The site poses a problem of mixed chemistry: a binder must cover a hydrophobic patch, made of strand side chains and an alanine-rich helix face, while satisfying the charged groups and exposed backbone beside it. The target is a thiamine pyrophosphate-binding protein from Streptosporangium, possibly one domain of it, and the binder is a nanobody. All structures and binding outcomes here come from prediction, and none has been measured.

Target sequence: MDVIAARETERTPVLAEEVFAAGYDFITGVPDSHLAGFLSGLAEHPRAADRYLPGTREDNCVALAAGAYLAGATPLVFMKSAGLGTCVDALTSLALVYRVPLVLMVSWAGHDGRDVPHHNVIGGPAPAVLDALGIPVLRCRLADPAQVAERLRAALRTARSSRIPVAVLCAPEGA

Starting nanobody: DVQLVESGGGLVQPGGSLRLSCAASESISGFFIMAWYRQGPGEQRELVAVILSNGGTIYADSVKGRFTISRDNAKNMVYLLMSNLRPEDTAVYYCNRGSRKPWGQGTQVTVSS

Predicted structure:
Amino acid sequence: MDVIAARETERTPVLAEEVFAAGYDFITGVPDSHLAGFLSGLAEHPRAADRYLPGTREDNCVALAAGAYLAGATPLVFMKSAGLGTCVDALTSLALVYRVPLVLMVSWAGHDGRDVPHHNVIGGPAPAVLDALGIPVLRCRLADPAQVAERLRAALRTARSSRIPVAVLCAPEGA
Amino acid sequence: DVQLVESGGGLVQPGGSLRLSCAASESISGFFIMAWYRQGPGEQRELVAVILSNGGTIYADSVKGRFTISRDNAKNMVYLLMSNLRPEDTAVYYCNRGSRKPWGQGTQVTVSS
């Protein structure tokens, strides 16, 4: 067995492992092809057996996660950026009424796959929607799982300290 | 793998009540999430209720105030008490540890006027 194969094996579940290590214990969201690597690792992770509930509608997943927080869990919600439109009402209610420290992991599908990082910021409507809702945004690239993991840890700290939702907006490959 | 067997479904009139049972083949005390789902004719399976190991509960808006999920760790049972049933509650109901495949057989609830 060569060194490359061993290192790939050691890194295979890295993002899913980092999510649980950061303290997320209730994972929900609508599966998206841009998140396939993360979701595959999550599906194989021992702790996902009873901590991962995929849904079919993004707004329902946000509501479920809010309920999970109120019930004593630490939720993570994943979705594609197009799903944010269905969540506006739920996210507005979370900010105004309950101040839920909810973290959203958003794959930025509307970006068109440009590979220059500063151009990725302007590509689609997702940043404008989140800004209008008062939701802080941390950015990362899905091609860099370590960066995604670091952003998810930072987002949780920010959400808890500020008692507001926080989004991690993940640019797709080639961004 | 834990086996989960749903029971307690049946035919009931609108406004009626049923209690669904989910029997687990092994201890559920260590399971963080137990849940009930349902699937109506031609519909996708949807989450109905969740109970966490700490006793916290979460309900779909459509059933909030009418359904109660509970767990009895000593008996390895999860229950769904359904009250004030409506025709739109007609579905096959499934119990699950989180959202794991394979799904059980489910139990049919039919609410007919």

Numbering runs sequentially along each chain, without an antibody scheme, and mutations are always in the binder. At the start, CDR1 residues Phe32 and Ile33 sit around the target's Asp50 and Arg51. Leu52 and Ile58 of CDR2 cover the target's Phe26 and adjacent helix, while Arg97 of CDR3 pairs with target Asp50.

The first trial changes phenylalanine 32 to leucine and glycine 98 to proline, and predicted affinity decreases sharply. Phe32 had rested against the target's Asp25, Arg51 and Ala73, while Gly98 grazed its Ala49 to Leu53 stretch. The variant has no reliable pose, so a lost ring and a stiffened CDR3 both remain possible causes.

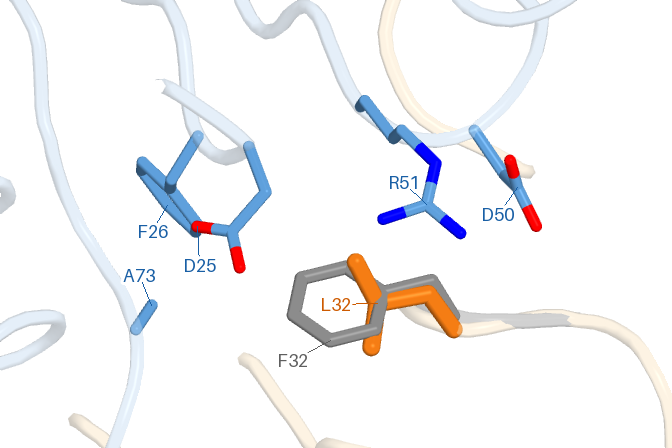
Phenylalanine 32 to leucine, overlaid on the earlier pose near target Asp25, Arg51 and Ala73, with the old side chain gray, the new one orange and target residues blue. In every panel, a dashed line is a polar contact in that particular model; some don't hold up in repeat predictions, and the text doesn't count them.

Changing phenylalanine 32 to lysine and isoleucine 58 to histidine is predicted to impair binding severely. Ile58 had covered the target's Phe26, Leu64, Gly67 and Ala68. No dependable pose emerges, but histidine may be too polar for that patch, and lysine would bring positive charge near target Arg51.

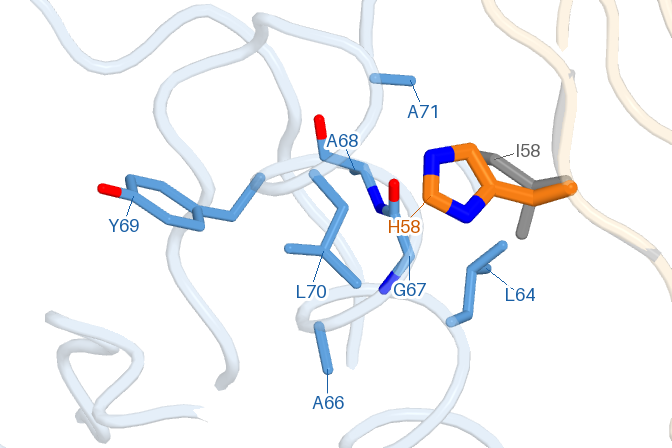
Isoleucine 58 to histidine, overlaid on the earlier pose beside target Leu64, Gly67 and Ala68.

Isoleucine 33 to valine, with tyrosine 59 to leucine in CDR2, is predicted to improve binding. Valine keeps the target's Asp50 and Leu53 but gives up Phe26, Arg51 and a backbone hydrogen bond. Position 59 has no steady partner before or after. The pose shifts, and Phe32 leaves target Asp25 to gain Phe26, Ala68 and Ala71, plausibly a better setting for a ring. Both mutations enter the working design.

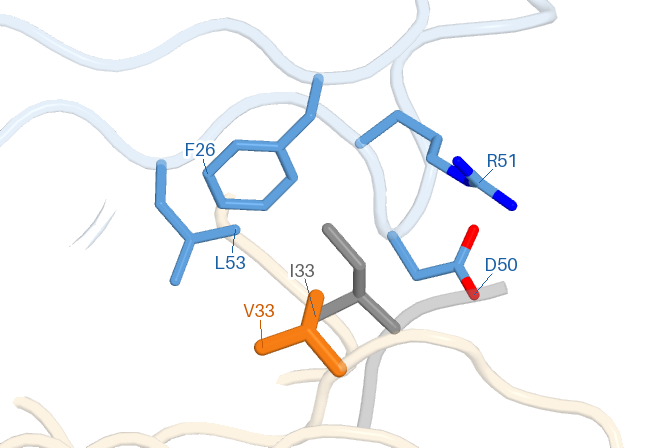
Isoleucine 33 to valine, with target Phe26, Asp50, Arg51 and Leu53.

For phenylalanine 31 to glycine plus phenylalanine 32 to arginine, the predicted effect is strongly negative. Phe31 had only brushed target Asp50, whereas Phe32 occupied a largely nonpolar site bordered by target Arg51. Placing a cation there looks the likelier problem, though the variant cannot be docked reliably.

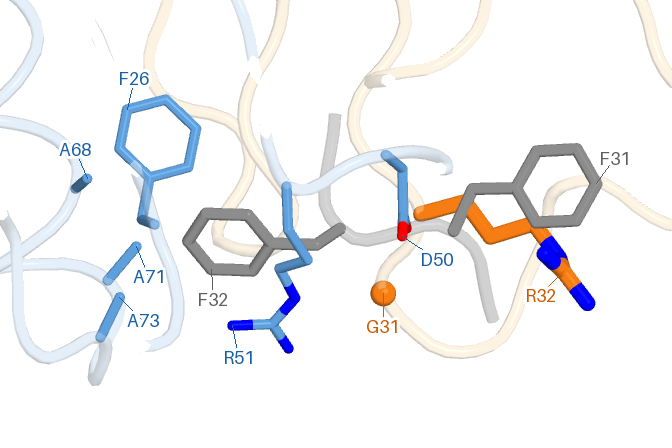
Phenylalanine 32 to arginine and phenylalanine 31 to glycine, overlaid on the earlier pose near target Phe26, Asp50 and Arg51.

The next trial combines phenylalanine 32 to leucine with glycine 98 to glutamate and is predicted to destabilize the complex greatly. The pose is again uncertain. Leucine may underfill the ring's site, and glutamate would put a carboxylate close to the target's Asp50.

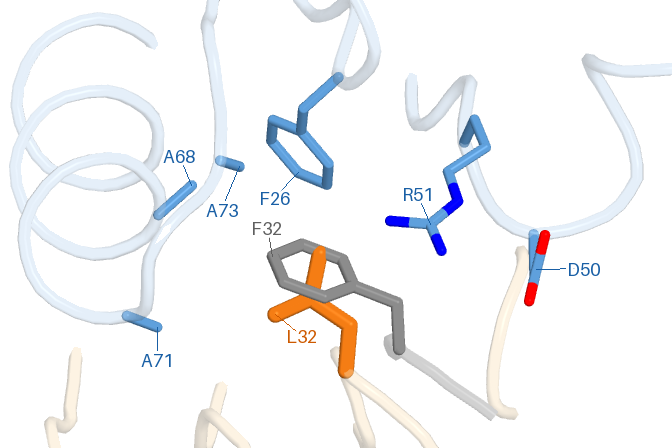
Phenylalanine 32 to leucine, with target Phe26, Arg51, Ala68 and Ala71.

When valine 33 to isoleucine is tried alone, predicted affinity drops steeply. Isoleucine reaches target Phe26 and keeps Leu53 but loses Asp50, and the binder's Val50 comes off target Leu53. This reversal supports valine's part in the earlier gain: in this background, one extra carbon appears to disturb the neighboring packing.

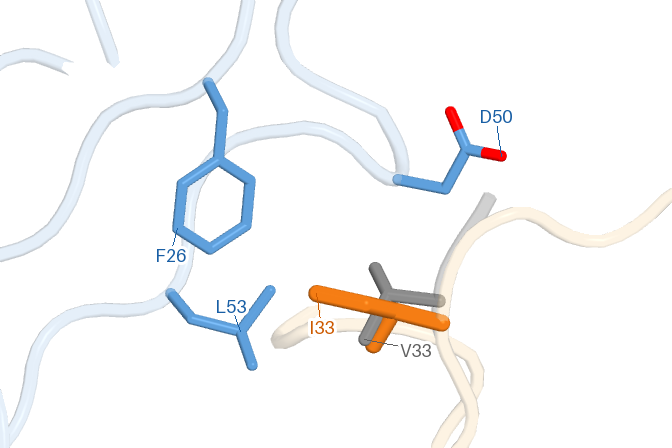
Valine 33 to isoleucine, with target Phe26, Asp50 and Leu53.

Phenylalanine 32 to tryptophan together with valine 33 to proline has a large negative predicted effect. No trustworthy pose remains to explain it. The indole may be too big for the space between the target's Phe26 and Ala71, and proline removes a backbone NH next to target Asp50.

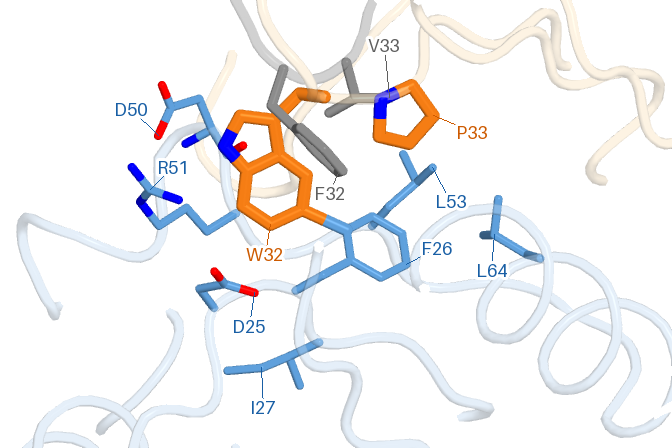
Phenylalanine 32 to tryptophan and valine 33 to proline, with target Phe26, Asp50, Arg51 and Leu53.

Glycine 98 to alanine, on its own, is predicted to stabilize the complex. Where glycine merely skimmed the surface, the methyl group now packs against the target's Asp50 and Leu53. It probably fills a small gap, and may also limit the flexibility of CDR3. Ala98 is carried forward.

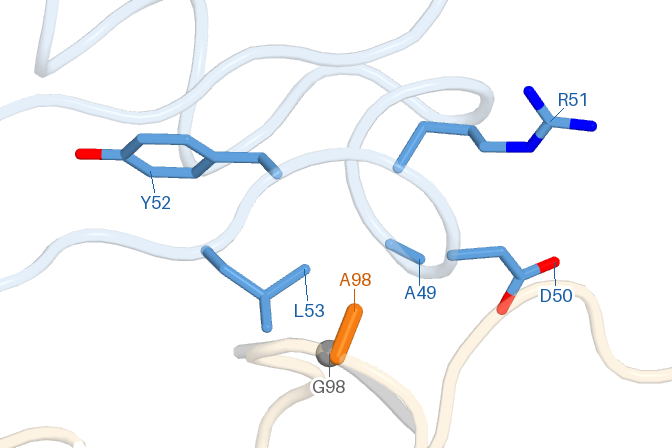
Glycine 98 to alanine, with the target's Ala49 to Leu53 stretch.

With alanine 35 to threonine in CDR1 and leucine 59 to methionine, predicted affinity decreases. Threonine makes firmer contact with target Leu53, but the binder's Val33 and Ala98 both lose that residue, and its Ser99 leaves target Pro54. Met59 finds no steady partner. The branched threonine seems to displace more useful packing than it supplies.

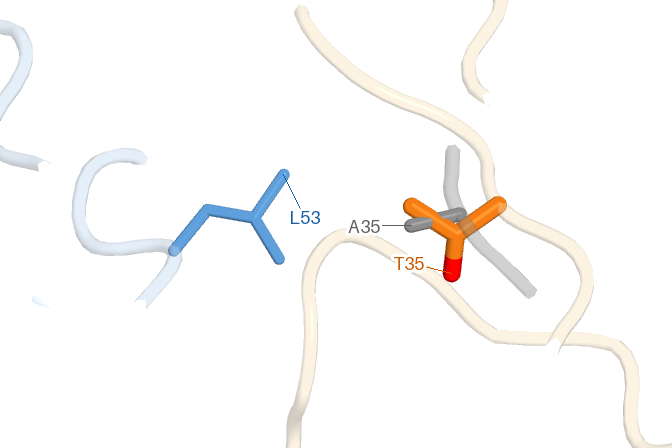
Alanine 35 to threonine, beside target Leu53.

Changing phenylalanine 32 to tryptophan and alanine 98 to methionine is predicted to impair binding heavily. Both mutations enlarge side chains already in contact, on either side of the target's Asp50 and Arg51. Crowding is a reasonable guess, but there is no credible pose to confirm it.

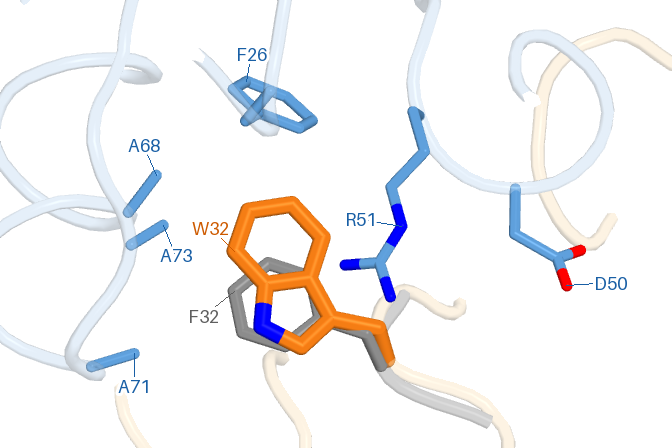
Phenylalanine 32 to tryptophan, with target Phe26, Arg51, Ala68 and Ala71.

Leucine 59 to methionine with arginine 97 to lysine leaves predicted affinity essentially unchanged. Lysine preserves the salt bridge to target Asp50, and methionine, like leucine, only grazes target Asn60. Neither is kept. Since Met59 is tolerated here, Thr35 becomes the likelier cause of the loss when those two were paired.

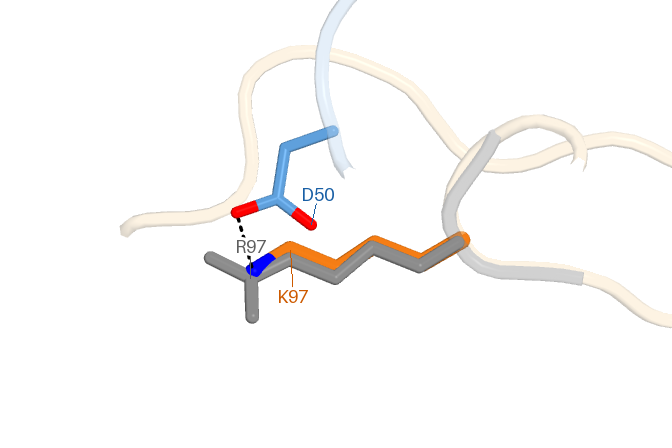
Arginine 97 to lysine, beside target Asp50.

Predicted affinity increases with leucine 52 to phenylalanine and arginine 97 to serine. The ring retains the target's Gly67 and Ala71 and adds Phe26 and Ala68, as might be expected where small helix residues leave room for a flat group. Serine replaces the salt bridge to target Asp50 with a hydrogen bond. Elsewhere, binder Ser99 gains a backbone hydrogen bond to target Ala49, and framework Leu47 regains target Leu64. The two mutations cannot be credited separately, and both join the working design.

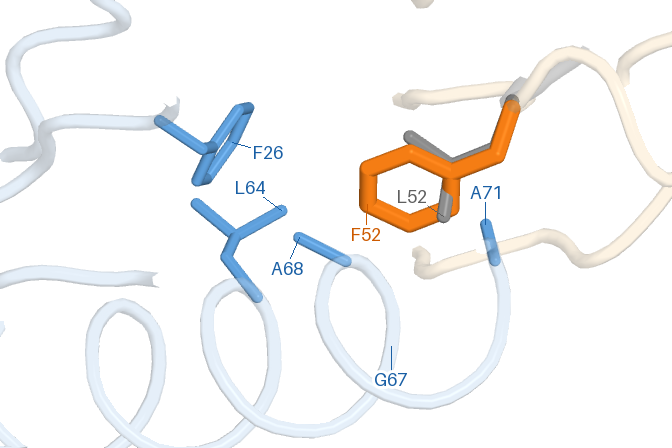
Leucine 52 to phenylalanine, with target Phe26, Gly67, Ala68 and Ala71.

Isoleucine 58 to tyrosine, paired with asparagine 96 to methionine in CDR3, is predicted to destabilize the complex markedly. Tyrosine keeps target Leu64 and reaches Ala63, while Met96 loses the asparagine's light touch on target Ala49. Some contacts form elsewhere, but binder Leu47 leaves target Leu53, and Phe31 and Ser97 release target Asp50. These exchanges do not clearly explain so large a loss.

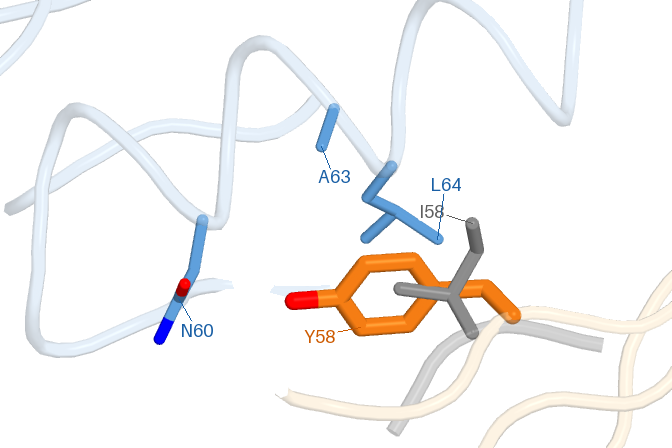
Isoleucine 58 to tyrosine, with target Asn60, Ala63 and Leu64.

For phenylalanine 52 to methionine and serine 99 to methionine, the predicted effect is negative. Met52 still covers the helix but trades target Phe26 for Leu64, which binder Leu47 loses. Met99 packs against the target's Tyr52 and Pro54, yet the serine's hydrogen bonds to the backbone of target Ala48 and Tyr52 disappear. New nonpolar contact apparently fails to repay the loss of aromatic packing, hydrogen bonds or both.

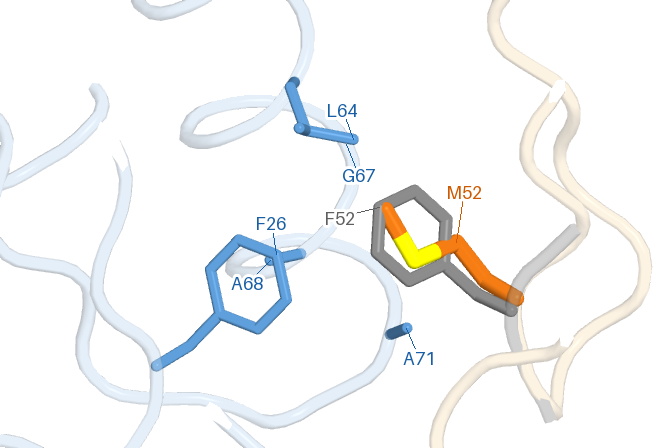
Phenylalanine 52 to methionine, with target Phe26, Leu64, Gly67 and Ala71.

Phenylalanine 32 to valine with alanine 98 to isoleucine brings a large decrease in predicted affinity, and no convincing pose is found. Valine probably cannot span the distance from target Phe26 to Ala73, while isoleucine may overfill the space by target Asp50 and Leu53.

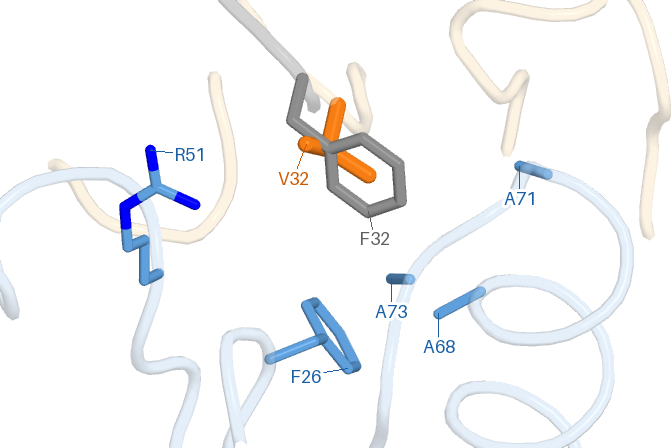
Phenylalanine 32 to valine, with target Phe26, Arg51, Ala71 and Ala73.

The predicted effect of valine 33 to isoleucine plus serine 97 to glycine is about neutral. Isoleucine trades target Leu53 for Phe26, and glycine forfeits the hydrogen bond to target Asp50. However, binder residues 32, 33, 54 and 98 gain hydrogen bonds involving backbone atoms, which may compensate. The cost of Ile33 thus seems to depend on its surroundings. The working design stays as it is.

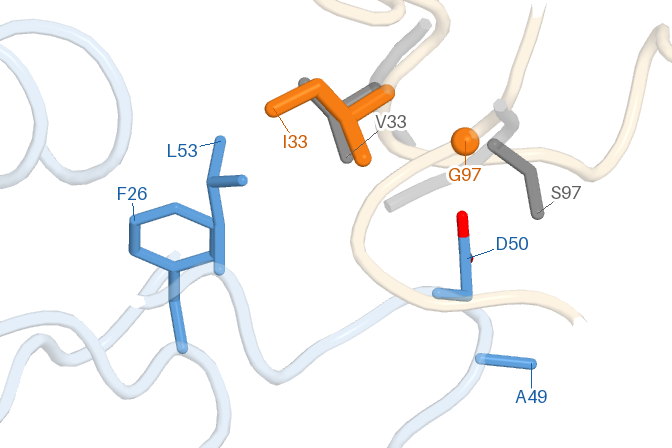
Valine 33 to isoleucine and serine 97 to glycine, with target Phe26, Ala49, Asp50 and Leu53.

In CDR2, valine 50 to serine and asparagine 54 to phenylalanine are together predicted to impair binding greatly. Val50 had bridged the target's Leu53 and Leu64, and Asn54 lay against its Ala71. With the pose unresolved, the cause could be a hydroxyl between leucines, a ring crowding the helix, or both.

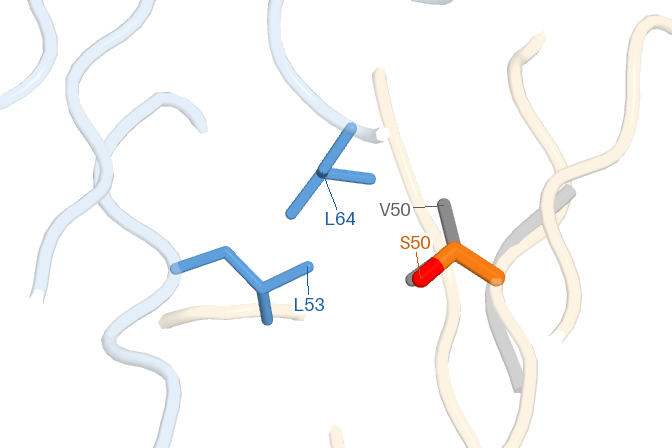
Valine 50 to serine, with target Leu53 and Leu64.

Alanine 98 to methionine with arginine 100 to glycine is predicted to destabilize the complex severely. Methionine leaves the target's Asp50 and Leu53 for Ala49, suggesting that it does not fit the alanine's niche. Glycine loses the arginine's salt bridge to target Asp50, along with its packing and backbone hydrogen bond to Ala49. The binder's Ser97 and Ser99 also lose hydrogen bonds, so the disruption spreads along CDR3.

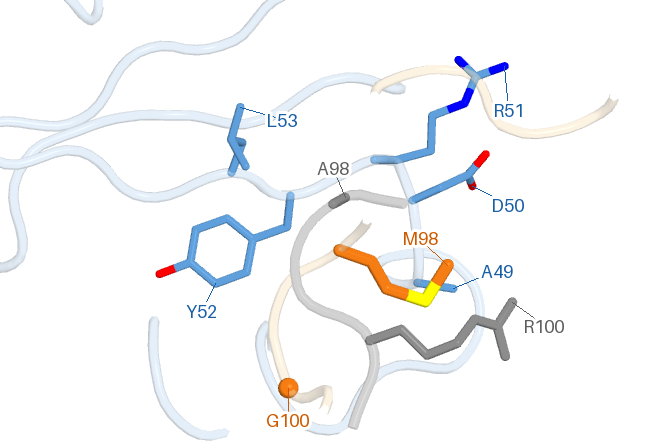
Alanine 98 to methionine and arginine 100 to glycine, with the target's Ala49 to Leu53 stretch.

The best design overall carries Val33, Phe52, Leu59, Ser97 and Ala98. Its modelled interface is confident, and it is predicted to bind far better than the starting nanobody.

Final sequence: DVQLVESGGGLVQPGGSLRLSCAASESISGFFVMAWYRQGPGEQRELVAVIFSNGGTILADSVKGRFTISRDNAKNMVYLLMSNLRPEDTAVYYCNSASRKPWGQGTQVTVSS

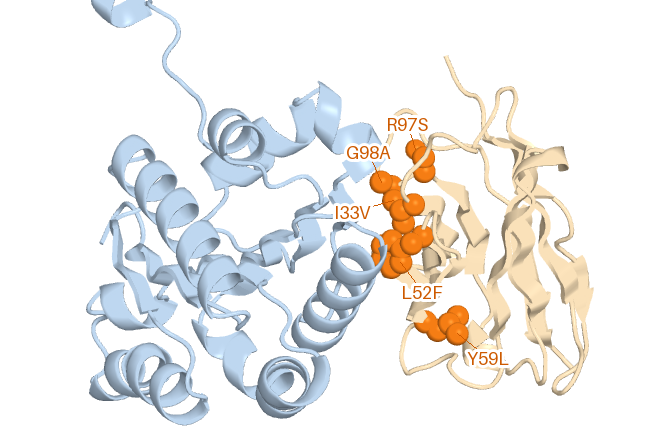
The whole final complex, with the target pale blue, the binder pale orange and side chains that differ from the start as orange spheres.

The predictions favor phenylalanines at binder positions 32 and 52, lying against the target's Phe26 and the small helix residues Ala68 and Ala71. Every variant replacing Phe32 is predicted to bind far worse, although each carries a second mutation. Around the target's Leu53 and Leu64, they favor compact aliphatic groups: Val33, Leu47, Val50, Ile58 and Ala98, with position 35 left small. The methyl at 98 is the clearest gain from a single mutation.

Along the target's polar Ala48 to Tyr52 edge, the favored arrangement has binder Ser99 hydrogen bonding to backbone, while Ser97 and Arg100 engage target Asp50. A cation at 97 appears dispensable. Binder Asp61 remains close to the like charge of target Asp59, an untested feature. The changes to avoid, on these predictions, are charged or polar groups in the hydrophobic patch, bulk at 98, and extra contact bought by displacing neighboring packing or the hydrogen bonds of CDR3.